# Minibinder edits against the Aurantimonas DUF2019 domain-containing protein

Target sequence: MTKKDYRSCSVGQLIQAFLDVSLSQSHAVDEDDHGRYNRLVDDYLALVDELRLRKGDQRRVLRTLFDHIKPQVRLNAAIATLAVLPDEARETLRLIHARREYPQAADAIGLLNALERGTYIPE

Starting binder: SKMIEELKKELDKQAPKIEEAIKKSKDKKLVERYKKLKGIDPKTLDEVEKVAELIYDIYSEASGQLGIPLGFSPLSKLLSLIFKYLKIGN

Structure prediction before any mutation:
Amino acid sequence: MTKKDYRSCSVGQLIQAFLDVSLSQSHAVDEDDHGRYNRLVDDYLALVDELRLRKGDQRRVLRTLFDHIKPQVRLNAAIATLAVLPDEARETLRLIHARREYPQAADAIGLLNALERGTYIPE
Amino acid sequence: SKMIEELKKELDKQAPKIEEAIKKSKDKKLVERYKKLKGIDPKTLDEVEKVAELIYDIYSEASGQLGIPLGFSPLSKLLSLIFKYLKIGN
């Protein structure tokens, strides 16, 4: 069983876990390991949900990752914060694409286009 | 050039998976967007990049995976090759 219960974690522990998941996804991309990447998406989503449910919506603390050296970390943080930090998150996505940091740049521009068209509404 | 032809061949190789996802979506707007892109014959690396990004955009919407860090898709190899050619001396 790979799903973890994050309800007992502090916000600091959640942020560290979010970073660890994102770094593991970066490594999975480098190794073309689809299975590992996809399993990590479940952890990503659970961490984002837990941060959202914390008092004051703690997703906004992920802005501390917007300047991380790894584009996967920046991508994950930007996606997770579109609803609470829309301008910073969209700029982070724009920069990933402008720097041509593939494959993450494709996620970045695809999401920016969906936001512009209104086909994706961050919650 | 040979780089452009290699990239086109990779796009053609992945087309059946992309088309299957679009068909399963039952979304006529995505089908029409994809048909318009198939009519483009890219001649430069920048044009190939744009076509690939637009197809990836359609694929992501068809697959119901917007707002998820996808990282992998039928286009992952193509995008990696484009990055290689654009960044390091390509």

All structures and binding outcomes here were computed, not measured.

## Round 1: Leu70 to His

Changing binder Leu70 to His was predicted to be tolerated, and the starting design remained the baseline. Both loop residues rested against target Asp107 and formed a backbone hydrogen bond to it, which may explain why the side chain mattered little.

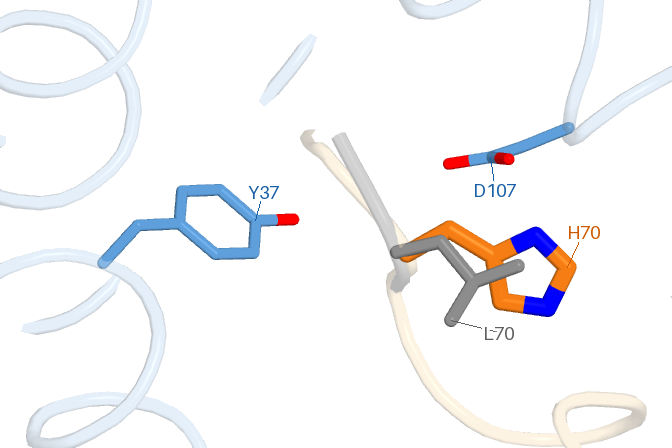
Leu70 to His, with the old side chain in gray, the new one in orange, and target Tyr37 and Asp107 in blue. Throughout, dashed lines are the polar contacts of just the one model drawn; the text follows the consensus of the predictions, so the two can differ.

## Round 2: Phe72 to Pro, Leu79 to Phe

This pair ranked worse than the baseline. Binder Phe72, in the loop, had nestled among target Ala28, Val29, Asp32, Asp33, His34 and Tyr37, while Leu79 on helix 4 met target Tyr102 and Ala106. Proline probably could not replace that broad ring, but the variant's placement was too uncertain to tell.

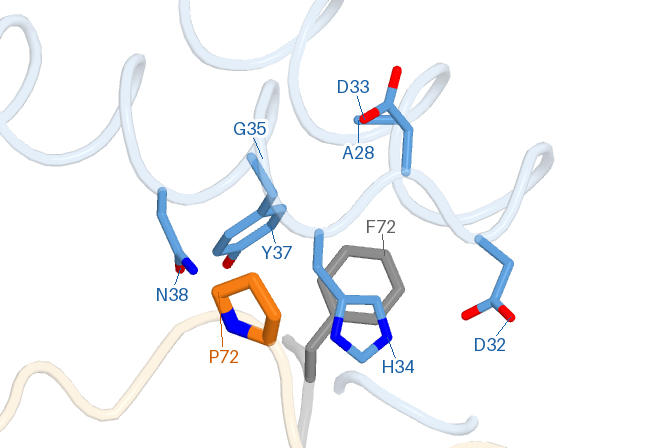
Phe72 to Pro, laid onto the earlier design's pose, near target Asp32, His34 and Tyr37.

## Round 3: Glu53 to Lys, Phe72 to Tyr

Together these edits were predicted to be damaging. Glu53 on binder helix 3 had hydrogen-bonded to target His97 and Tyr102. Lysine reversed its charge, while tyrosine added a hydroxyl to the well-surrounded ring at binder position 72. Either could have interfered, and no reliable complex emerged.

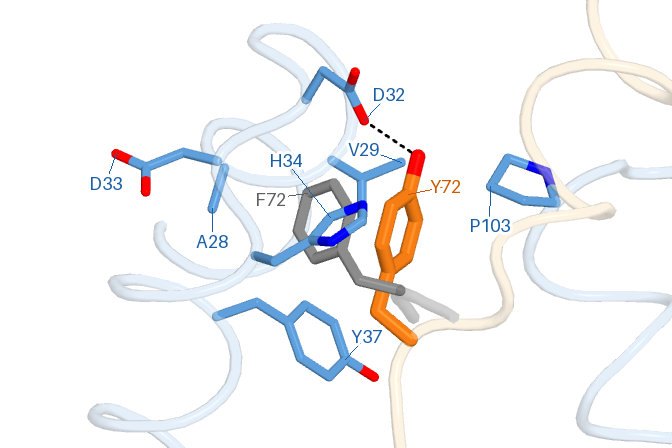
Phe72 to Tyr near target Val29, Asp32, His34 and Tyr37.

## Round 4: Glu49 to Gln, Pro69 to Trp

The variant was predicted to bind worse. In the baseline, Glu49 on helix 3 formed a salt bridge with target Arg100, and the loop's Pro69 sat against target Tyr44, Asn76 and Ile79. Tryptophan may have been too bulky there, although the new contacts could not be established.

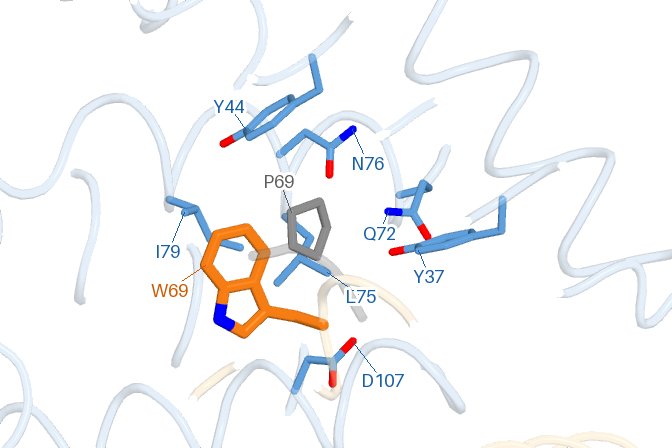
Pro69 to Trp near target Tyr44, Asn76 and Ile79.

## Round 5: Leu79 to Ile, Leu86 to Glu

With these helix 4 edits, the binder ranked worse. Its Leu79 had contacted target Tyr102 and Ala106, and its Leu86 had leaned on target Arg100. Altered branching or added charge might have disturbed this packing, but the model left the binding mode unresolved.

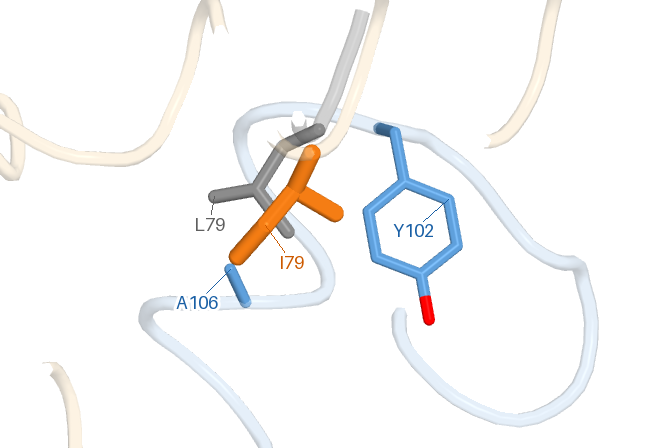
Leu79 to Ile beside target Tyr102 and Ala106.

## Round 6: Ser80 to Lys

Ser80 to Lys ranked better and entered the baseline. The serine, on binder helix 4, had made no consistent target contact. Lysine formed a salt bridge with target Asp32, hydrogen-bonded to the backbone of Val29 and lay against Pro103. Its length and positive tip apparently suited this acidic patch, even though binder Phe72 lost contact with target Asp33.

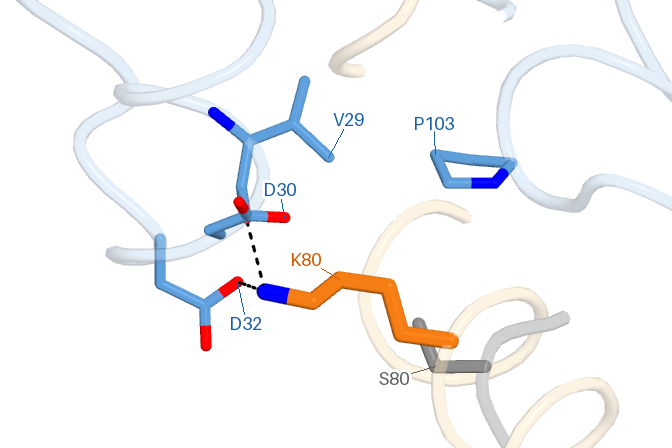
Ser80 to Lys with target Val29, Asp30, Asp32 and Pro103.

## Round 7: Glu49 to Gly, Leu79 to Trp

This combination ranked far worse than the new baseline. Binder Glu49 had engaged target Arg100 and Tyr102, and binder Leu79 had fitted against target Tyr102, Pro103 and Ala106. Glycine can destabilize a helix and tryptophan can crowd a leucine-sized site, but without a dependable structure both explanations remained guesses.

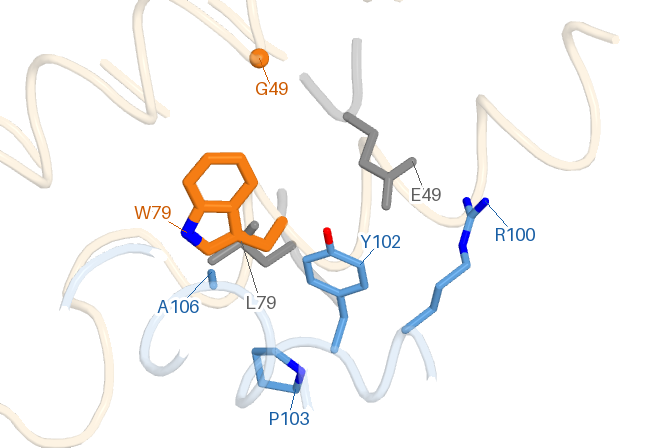
Leu79 to Trp and Glu49 to Gly near target Arg100, Tyr102, Pro103 and Ala106.

## Round 8: Arg33 to Ile, Pro69 to Tyr

These edits were predicted to be severely damaging. Arg33 on binder helix 2 had been close to target Arg117, so removing its charge might have eased repulsion. As in round 4, however, a large aromatic replaced the compact Pro69, possibly distorting the binder loop. The complex was too uncertain to assign blame.

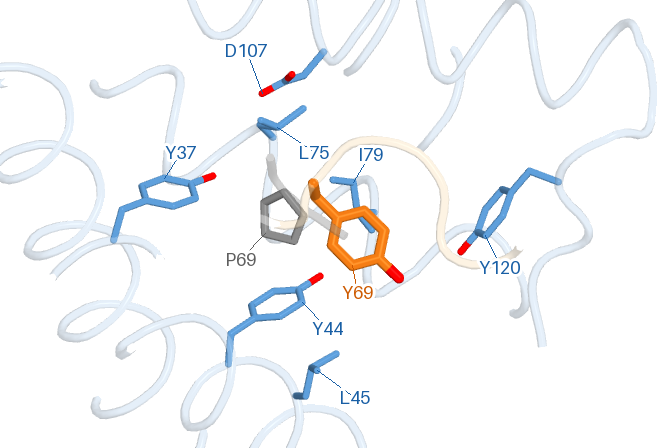
Pro69 to Tyr near target Tyr37, Tyr44 and Ile79.

## Round 9: Tyr56 to Asn, Gly67 to Phe

The pair was predicted to bind better, and both edits were carried forward. Tyr56 on binder helix 3 had packed against target Ala106 and Asp107 and hydrogen-bonded to the latter, whereas asparagine only grazed them. In the loop, phenylalanine settled against target Tyr120, which glycine had hardly reached.

Neighboring contacts shifted too. Binder Ile68 gained target Leu75 and Asp107, and binder Leu70 gained target Leu45 but lost its backbone hydrogen bond to Asp107. New loop packing may have outweighed the losses, though neither edit was tested alone.

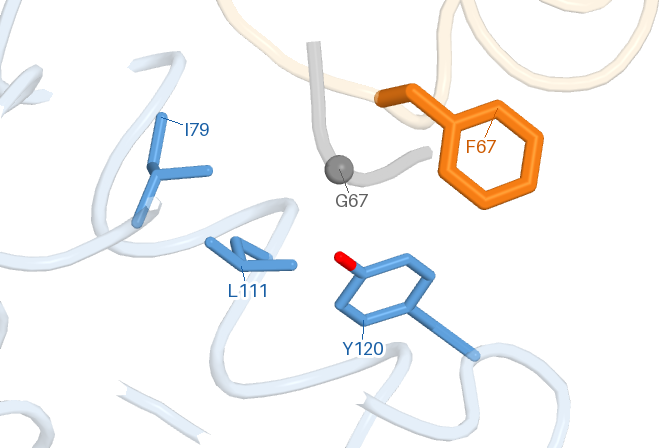
Gly67 to Phe with target Ile79, Leu111 and Tyr120.

## Round 10: Asp46 to Asn, Ile82 to Val

This variant was predicted to bind far worse. Asp46 on binder helix 3 had formed a salt bridge with target Arg100, which neutral asparagine scarcely touched. On helix 4, valine lost Ile82's marginal contact with target Tyr102. Binder Asp57 also lost its salt bridge to target Arg117. The missing charge pairs offered a plausible explanation, but the edits were not separated.

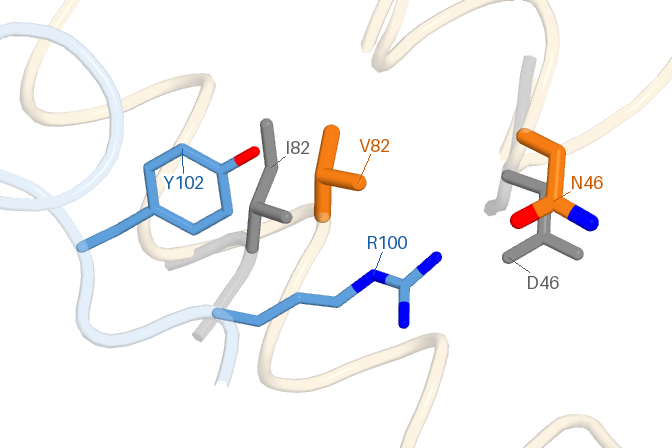
Asp46 to Asn and Ile82 to Val near target Arg100 and Tyr102.

## Round 11: Glu49 to Gln, Phe83 to Ile

The two edits together ranked far worse. Binder Gln49 hydrogen-bonded to target Arg100 and Tyr102 but lacked glutamate's salt bridge. On helix 4, isoleucine retained Phe83's contacts with those residues while losing target Glu101. The bridge from binder Asp57 to target Arg117 disappeared again, suggesting a disturbance beyond the modest local changes.

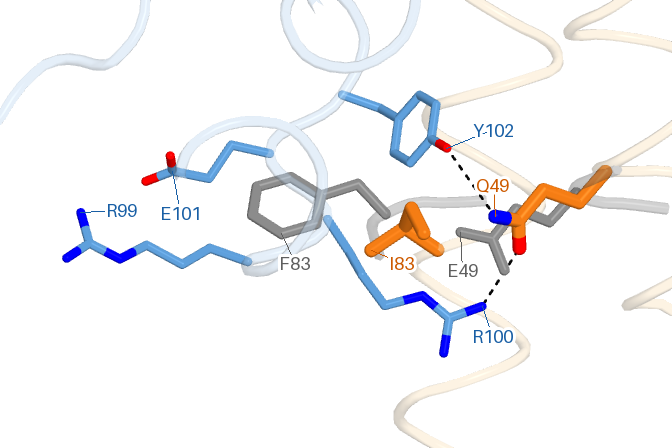
Phe83 to Ile and Glu49 to Gln near target Arg100, Glu101 and Tyr102.

## Round 12: Asp57 to Glu

Asp57 to Glu was predicted to be advantageous and joined the baseline. This residue on binder helix 3 kept its salt bridge with target Arg117, and now also packed against Gly110 and Asn113 and hydrogen-bonded to Asn113. The extra methylene seemingly supplied useful reach along the target helix, although binder Ile68 lost its contacts with target Leu75 and Asp107.

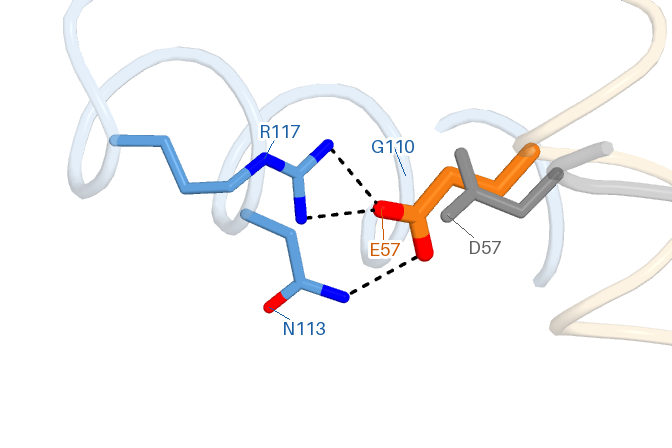
Asp57 to Glu with target Gly110, Asn113 and Arg117.

## Round 13: Glu49 to Ser

Glu49 to Ser ranked about level with the baseline and was not kept. Serine only brushed target Arg100 and Tyr102, giving up glutamate's salt bridge and hydrogen bond, while binder Glu53 gained contact with target Ala106. That bridge therefore looked dispensable, and its loss alone was unlikely to explain rounds 4, 7 and 11.

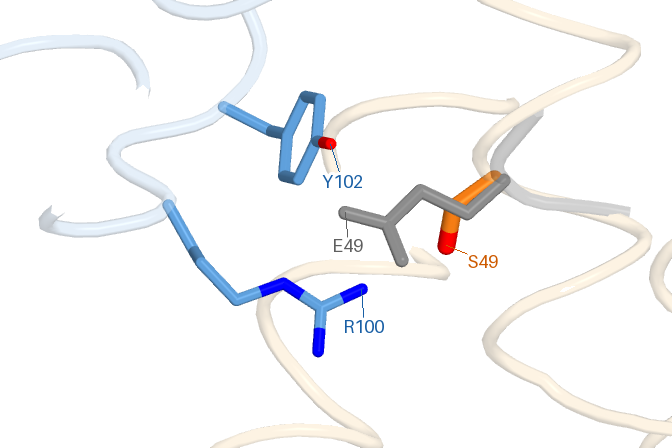
Glu49 to Ser beside target Arg100 and Tyr102.

## Round 14: Glu57 to Arg, Leu79 to Val

Predicted binding was far worse with this pair. Arginine put a positive charge where binder Glu57 had paired with target Arg117, and valine shortened the side chain facing target Tyr102, Pro103 and Ala106. Repulsion and lost packing were both plausible, but the binder could not be placed reliably.

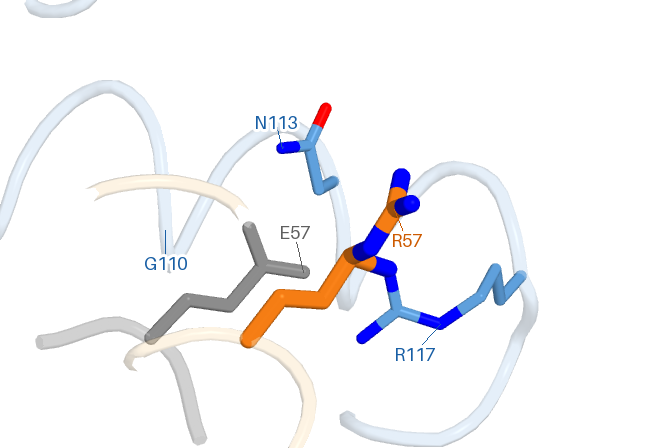
Glu57 to Arg near target Gly110, Asn113 and Arg117.

## Round 15: Gln65 to Phe, Phe83 to Lys

This variant ranked better and became the baseline. Binder loop position 65 had no lasting target contact before or after. Lys83 gave up phenylalanine's packing against target Arg100 and Glu101, but stayed against Tyr102 and hydrogen-bonded to its backbone. That bond may have helped, although an indirect contribution from binder Phe65 could not be excluded.

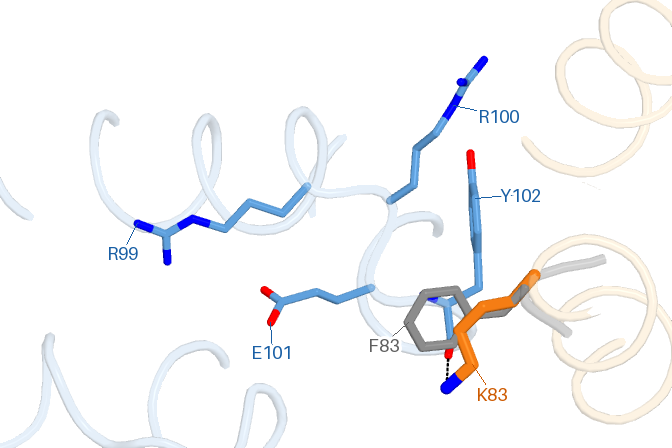
Phe83 to Lys with target Arg100, Glu101 and Tyr102.

## Round 16: Lys80 to Phe

Lys80 to Phe was predicted to be damaging, so lysine stayed. It had bonded to the backbone of target Val29 and Asp30, paired with Asp32 and rested on Pro103. Phenylalanine maintained none of these contacts, supporting the idea that this site favored a charged hydrogen-bond donor over hydrophobic bulk.

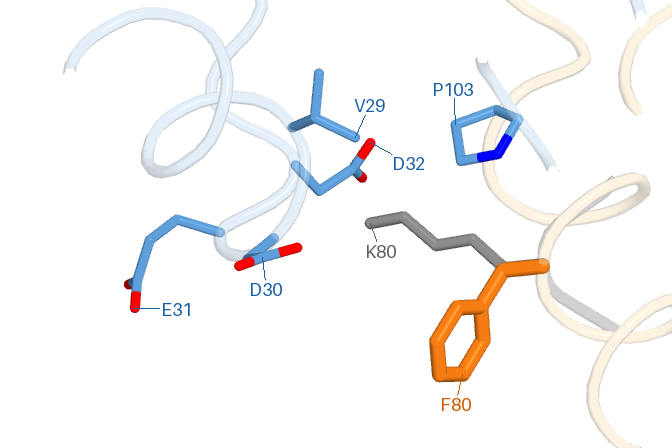
Lys80 to Phe near target Val29, Asp30, Asp32 and Pro103.

## Round 17: Glu57 to Asp

Returning binder Glu57 to Asp ranked worse, and glutamate was retained. Aspartate preserved the salt bridge to target Arg117 but lost the contacts with Gly110 and Asn113. With charge unchanged, this again pointed to the value of side-chain length.

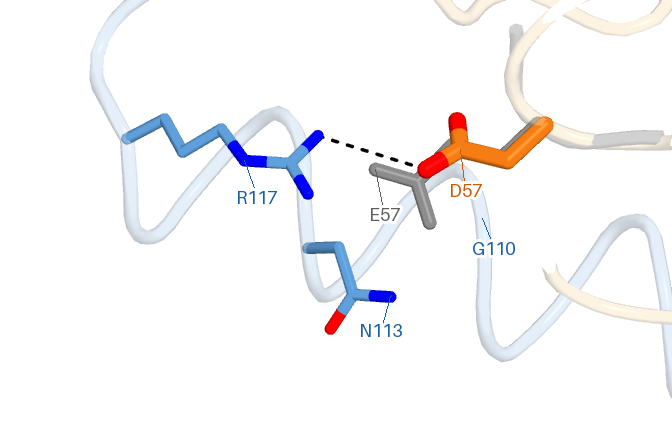
Glu57 to Asp with target Gly110, Asn113 and Arg117.

## Round 18: Ile68 to Leu

Ile68 to Leu was predicted to be tolerated, leaving the baseline unchanged. In the binder loop, isoleucine had rested on target Ile79, whereas leucine merely skimmed Val41 and Leu45. Binder Leu70 exchanged those two target residues for Asp107, suggesting that the loop had comparably favorable arrangements.

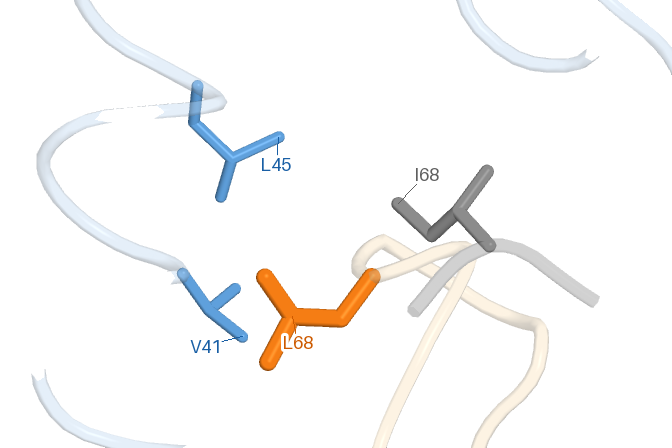
Ile68 to Leu, with the old binder laid onto the new pose, near target Val41 and Leu45.

## The final design and what the target favored

The best design was the round 15 variant, which ranked far better than the start and had a confidently predicted interface. It carried Tyr56 to Asn, Asp57 to Glu, Gln65 to Phe, Gly67 to Phe, Ser80 to Lys and Phe83 to Lys.

Final binder: SKMIEELKKELDKQAPKIEEAIKKSKDKKLVERYKKLKGIDPKTLDEVEKVAELINEIYSEASGFLFIPLGFSPLSKLLKLIKKYLKIGN

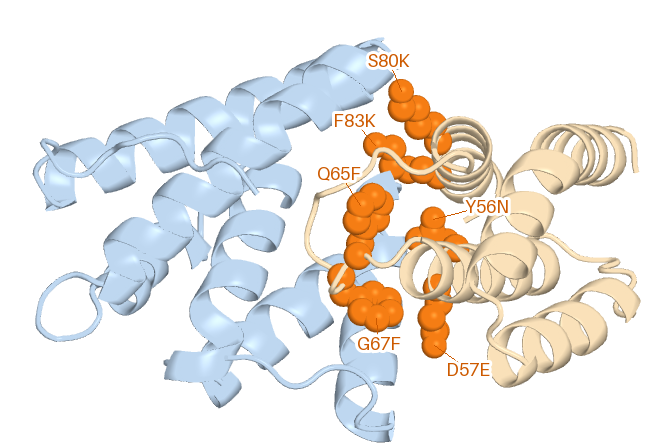
The final complex, with the target in pale blue, the binder in pale orange and side chains that differ from the start as orange spheres.

The predictions most clearly favored long, charged side chains at two binder positions: lysine at 80, reaching target Asp32 and the nearby backbone, and glutamate at 57, reaching target Asn113 and Arg117.

Evidence from paired edits was less direct. It favored acidic binder residues at 46, facing target Arg100, and at 53, facing target His97 and Tyr102. It also supported phenylalanine at 67 against target Tyr120, with asparagine at 56, and lysine at 83 against target Tyr102. Binder Pro69, Phe72 and Leu79 supplied packing that appeared sensitive to shape, since every variant altering them ranked worse, always alongside another edit. Binder positions 49, 68 and 70 each tolerated a substitution.

The predictions argued against shortening binder Glu57 or replacing Lys80 with phenylalanine. More tentatively, they disfavored neutralizing position 46, positive charge at 53 or 57, and large aromatics at 69 or 79.